# Shaping an antibody against HPr

HPr is a small bacterial phosphocarrier protein involved in sugar uptake. The site considered here spans helices, strands and their connecting loops.

Target: MKEITVTVVDPVGLHARPATVAVNAASKFKSEVKVSYKGRTVNMKSIMGVMSLGIPTQSEITISCEGDDEDSAVKTIEDVLRAQKVIA

Starting antibody Fv: VH: EVQLVESGAEVKKPGSSVKVSCKASGDTFSNYLRSWVRQAPGQGLEWMGGIWPKVDFINYAQKFQGRVTITADESTSTAYMELSSLRSEDTAVYYCARRVTRRTSSNILINVLDVWGQGTTVTVSS VL: QSALTQPASVSGSLGQSVTISCTGSSSDVRSGFAVSWYQQHPGKAPNLMIYDTNRASGVSNRFSGSKSGNTASLTISGLQAEDEADYYCSSDADNDKLVFGGGTKLTVL

Numbering runs sequentially along each chain. Binder residues are labeled VH or VL, and unlabeled residues belong to HPr. All structures are computed, so read every binding effect as a prediction, not a measurement.

## Around M48 and R40

Carrying VH L33->I, VH N111->D and VL D92->E, the binder is predicted to attach less firmly. VH L33 and VH N111 originally rest against M48, while VL D92 has no lasting partner. A charge beside methionine may be unwelcome, but the variant yields no reliable pose to check.

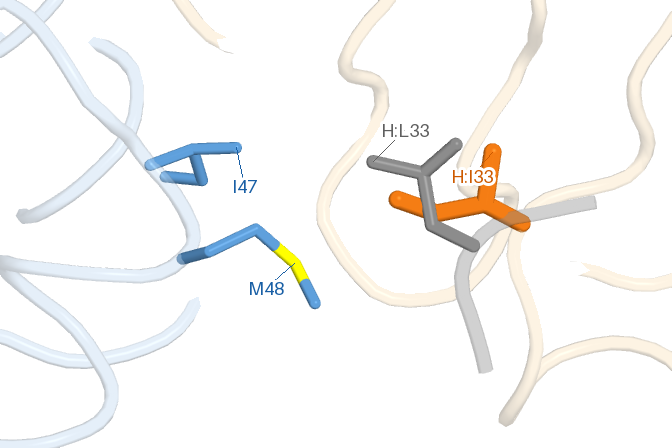
VH L33->I near I47 and M48, with the old side chain gray, the new one orange and target residues blue. These views use one predicted model apiece and draw its polar contacts as dashes; a bond that most other predictions lack is treated as absent in the text.

A change is made to the binder: VH T104->L, VH S106->E and VL S31->R. The predicted outcome is an improvement. None of the old residues holds HPr steadily, and only the new glutamate does, forming a salt bridge with R40. The pose shifts, bringing VH R103 against R40 and hydrogen-bonding VH N107 to the T41 backbone. This variant becomes the parent sequence, the baseline for further replacements.

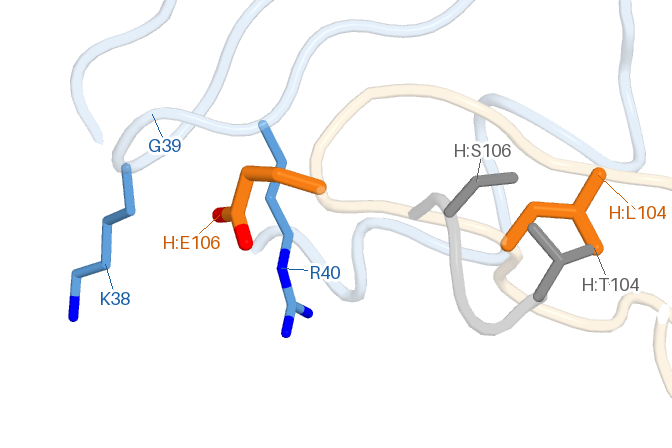
VH S106->E and VH T104->L near G39 and R40, with the old binder laid onto the new pose.

In silico, affinity with VH V55->A, VH R99->Y and VL D96->A falls far below the parent sequence's. The valine had nestled among A16, I47 and M51, the arginine had met M48, and the aspartate had hydrogen-bonded to S46 and the I47 and M48 backbone. No dependable pose emerges, though alanine's side chain cannot make those bonds.

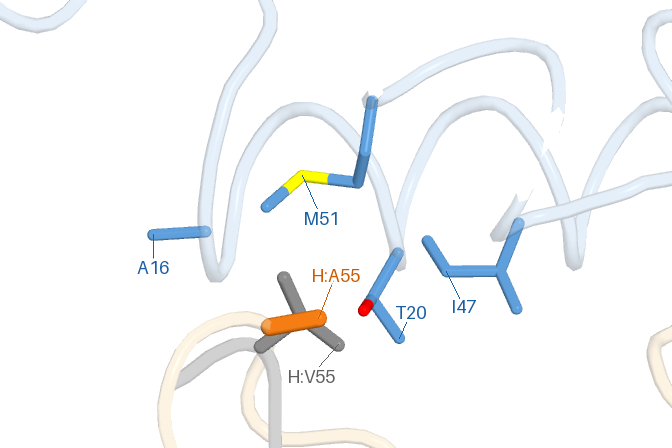
VH V55->A among A16, T20, I47 and M51.

With VH D56->R, VH R99->H and VH L109->P, the binder is expected to hold less firmly. VH R56 still grazes T20 and VH H99 still meets M48, but VH P109 brushes only S52, losing V42 and G49. Nearby CDR-H3 links to R40 and T41 disappear, perhaps because proline reshapes the loop.

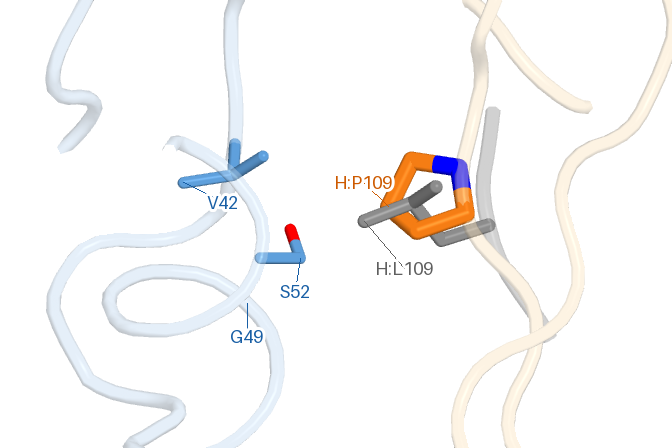
VH L109->P beside V42, G49 and S52.

## CDR-H2 and the helical face

The next replacements are VH W52->Y, VH D56->Q and VH L109->N, and predicted binding declines sharply. Tyrosine keeps tryptophan's contacts with I47 and M48 but misses M51, while the other two positions lose their light touch on HPr. VL D94 gains a salt bridge to K45, but VH R99 leaves M48 and VH R103 leaves R40.

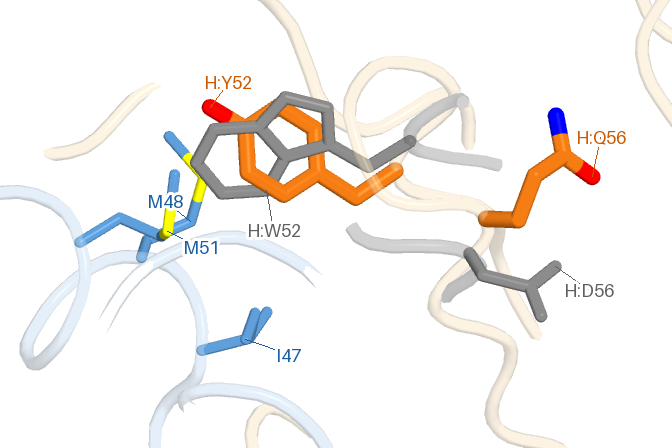
VH W52->Y and VH D56->Q, shown with I47, M48 and M51.

Computed affinity declines for the variant with VH W52->Y, VH V55->L and VH N107->S. Tyrosine again misses M51. Leucine keeps A16 and I47 but loses M51 and the backbone hydrogen bond to T20, and serine merely skims T41 where asparagine bonded. Poorer coverage of M51 may contribute.

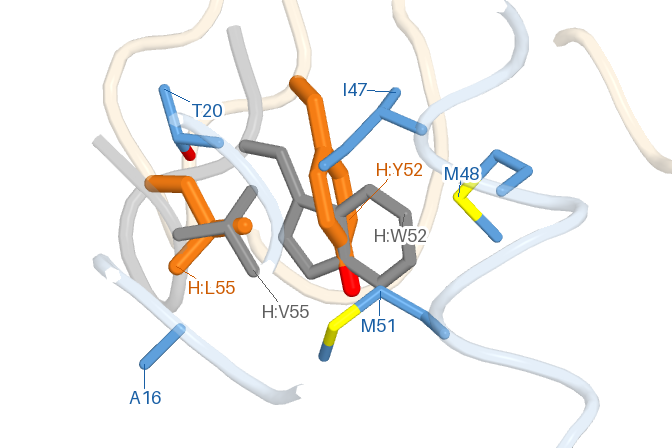
VH V55->L and VH W52->Y facing A16, T20, I47, M48 and M51.

## The strands and their neighbors

Carrying VH K54->I, VH E106->P and VL R30->G, the binder is predicted to attach about as firmly, and the parent sequence stays. Isoleucine, like lysine, only grazes A16 and M51. Salt bridges to R40 and E32 vanish, but proline still leans on R40 and adds a backbone hydrogen bond with T41, which may compensate.

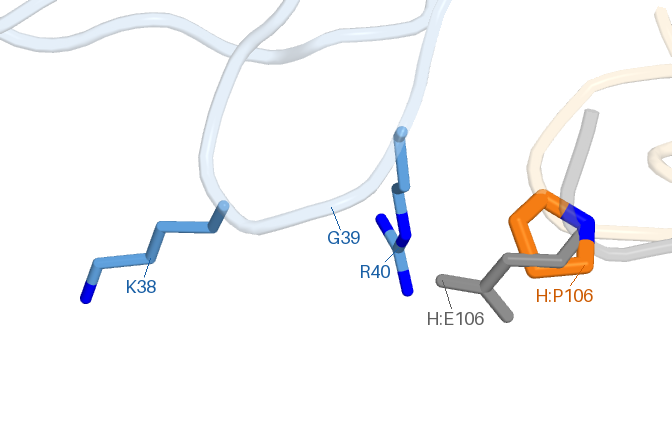
VH E106->P beside K38, G39 and R40.

Another variant combines VH F57->V, VL R30->I and VL R31->K. The modeled result is a large decline. In the parent sequence, VH F57 covers I47, VL R30 pairs with E32 and VL R31 has no steady partner. Valine may be too short for I47, though the new pose is uncertain.

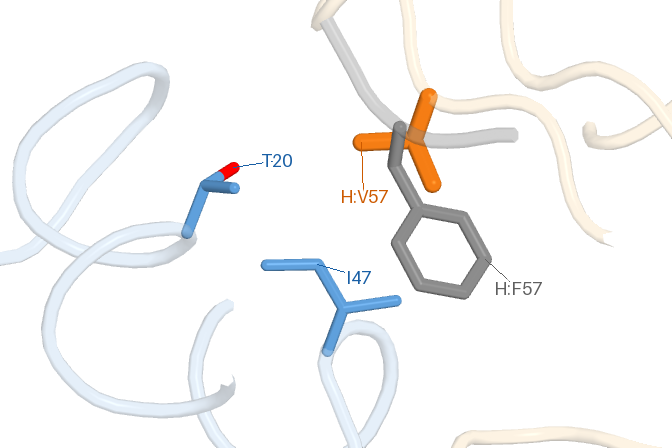
VH F57->V near T20 and I47.

In silico, affinity drops steeply with VH T101->E, VH L109->T and VL N95->L. The original VH residues lie lightly against the surface around S52, and VL N95 hydrogen-bonds to S27. Leucine's side chain cannot do that, but without a trustworthy pose the cause stays open.

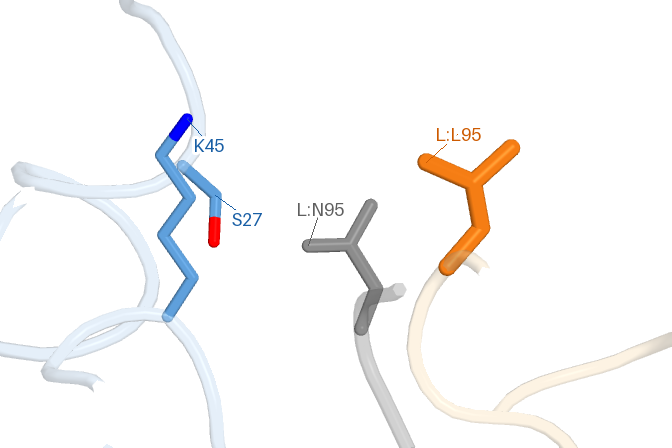
VL N95->L near S27 and K45, with the variant laid onto the earlier design's pose.

## The hydrophobic patch and its rim

Given VH W52->F, VH R99->L and VH L109->V, the binder is expected to attach more firmly. Phenylalanine retains I47, M48 and M51, leucine meets M48 without arginine's charge, and valine settles against V42, previously only brushed. A better nonpolar fit plausibly outweighs VH V55 losing T20 and M51. All three enter the parent sequence.

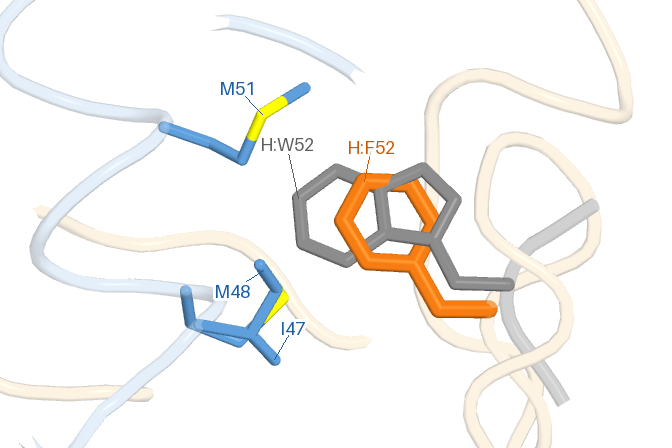
VH W52->F against I47, M48 and M51.

The binder next receives VH I108->E, VL R30->G and VL A93->L, and predicted binding improves. Glutamate grazes T41 as isoleucine did, glycine gives up a salt bridge to E32, and VL position 93 still lacks a steady partner. These contacts do not explain the gain. The variant becomes the parent sequence.

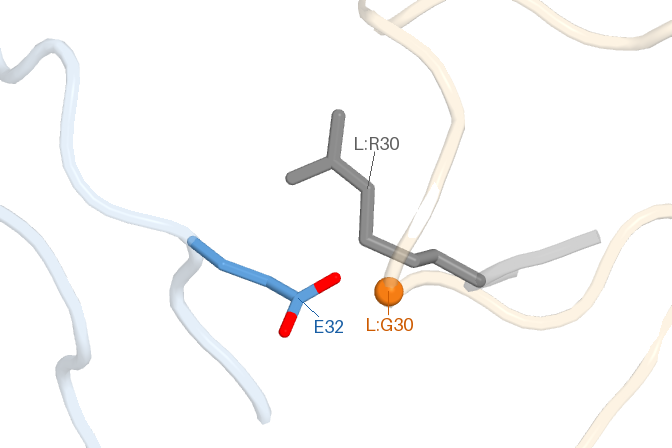
VL R30->G beside E32.

## CDR-L3 and the loop at K45

Modeled affinity with VH F52->W, VL N95->Y and VL D96->Q is far lower, and no reliable pose emerges. VL N95 had bonded to S27 and the K45 backbone, and VL D96 to S46 and the backbone beyond it. Since tryptophan earlier covered the same residues as phenylalanine, the VL replacements are the likelier cause.

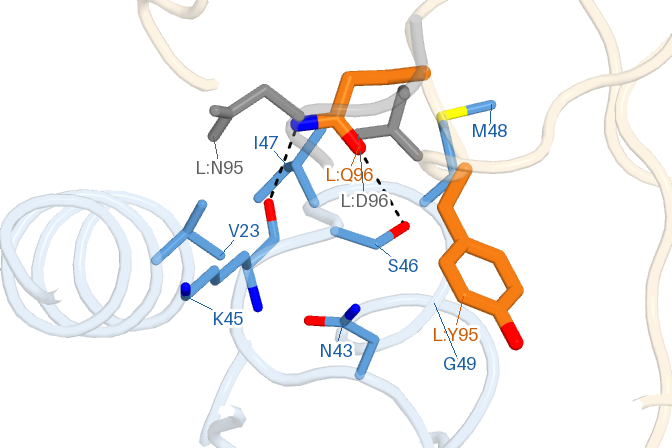
VL D96->Q and VL N95->Y around K45, S46, I47 and M48.

Carrying VH L33->A, VL R31->D and VL N95->S, the binder is predicted to hold less firmly. Alanine still touches M48. VL R31 pairs with E32 in the current parent sequence, and the like-charged aspartate loses that bridge. Serine trades hydrogen bonds to S27 and K45 for one to N43, while VL D94 releases N43 and VH F52 slips off I47.

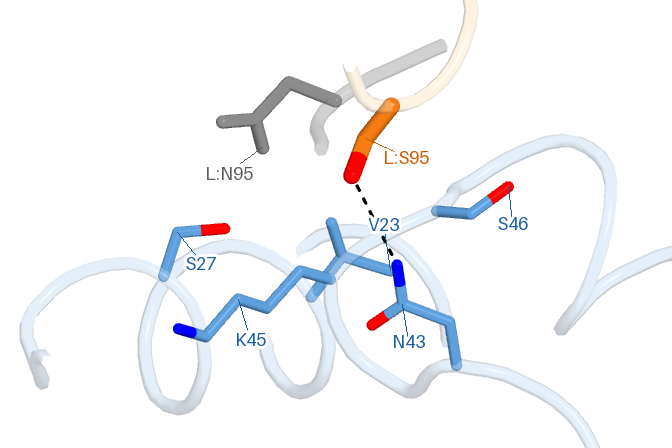
VL N95->S among S27, N43, K45 and S46.

## Across the VH surface

A change is made at three positions: VH F57->A, VH R103->E and VL R31->G. The computed outcome is a steep decline. Glutamate turns a packing contact with R40 into a salt bridge, but alanine scarcely reaches I47 and glycine loses E32. Those losses seem to outweigh the new charge pair.

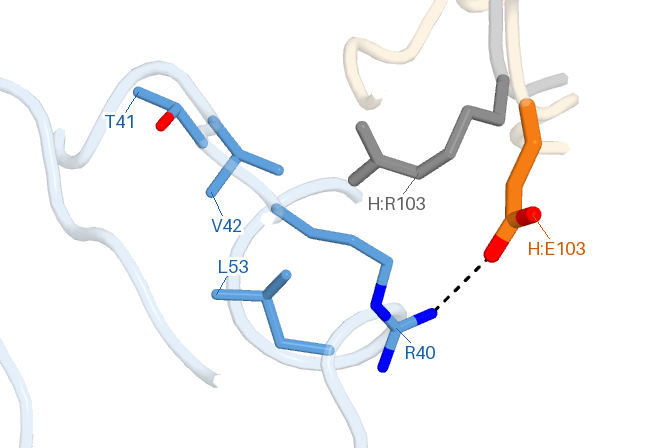
VH R103->E near R40, T41, V42 and L53.

In silico, the variant with VH K54->Y, VH V55->N and VH E106->Q has much lower affinity. VH position 54 moves from M51 to A16, and polar asparagine abandons A16 and I47 for T20. Glutamine keeps the backbone bond with T41. Lost nonpolar contact may matter, as may VL D94 detaching from N43 and K45.

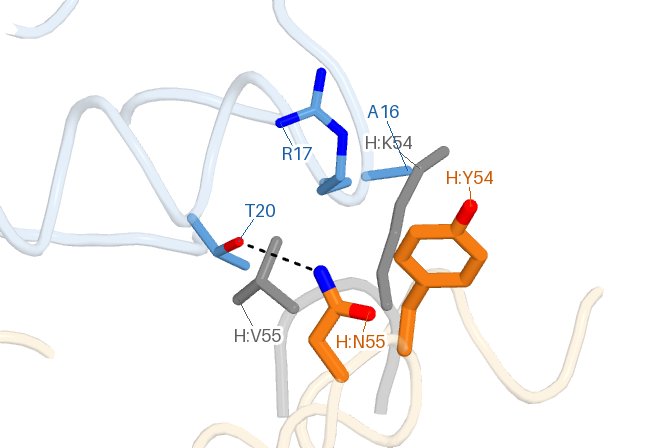
VH V55->N and VH K54->Y near A16, R17 and T20, with the old binder laid onto the new pose.

With VH F52->R, VH T101->S and VH N107->I, the binder is expected to attach far less firmly. The old residues respectively cover the patch around M48, touch S52 and hydrogen-bond to T41. Arginine's charge probably suits that oily patch poorly, but the pose is too uncertain to tell.

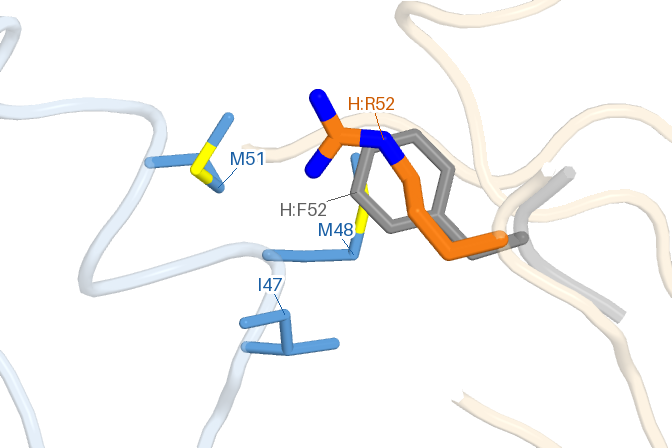
VH F52->R facing I47, M48 and M51.

## What HPr wants from a binder

The best design carries VH W52->F, VH R99->L, VH T104->L, VH S106->E, VH I108->E and VH L109->V, plus VL R30->G, VL S31->R and VL A93->L. It is predicted to bind far better than the start, with a confidently modeled interface.

Final design: VH: EVQLVESGAEVKKPGSSVKVSCKASGDTFSNYLRSWVRQAPGQGLEWMGGIFPKVDFINYAQKFQGRVTITADESTSTAYMELSSLRSEDTAVYYCARLVTRRLSENEVINVLDVWGQGTTVTVSS VL: QSALTQPASVSGSLGQSVTISCTGSSSDVGRGFAVSWYQQHPGKAPNLMIYDTNRASGVSNRFSGSKSGNTASLTISGLQAEDEADYYCSSDLDNDKLVFGGGTKLTVL

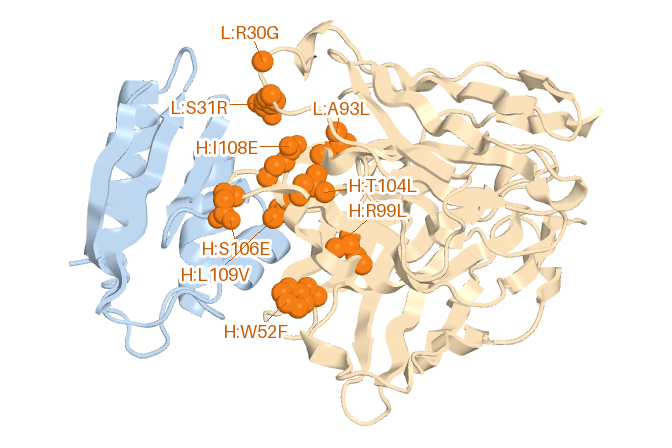
The final complex, with HPr pale blue, the binder pale orange and side chains that differ from the start as orange spheres.

The predictions favor a nonpolar cover over I47, M48 and M51: phenylalanine at VH 52 and VH 57, leucine at VH 33 and VH 99, and valine at VH 55. Along the neighboring strand, they favor a compact hydrophobe at VH 109 against V42, with VH N107 and the backbone of VH 106 hydrogen-bonding to T41.

The preferred VL contacts are polar. VL D94 engages N43 and K45, VL N95 bonds to S27 and K45, VL D96 holds S46 and the adjoining backbone, and VL R31 offers E32 a positive charge.

Because replacements come in groups, each preference is an inference. On that footing, the predictions argue against shrinking VH F57, putting polar side chains at VH 52 or VH 55, or disturbing VL N95 and VL D96, even when a variant gains a salt bridge elsewhere.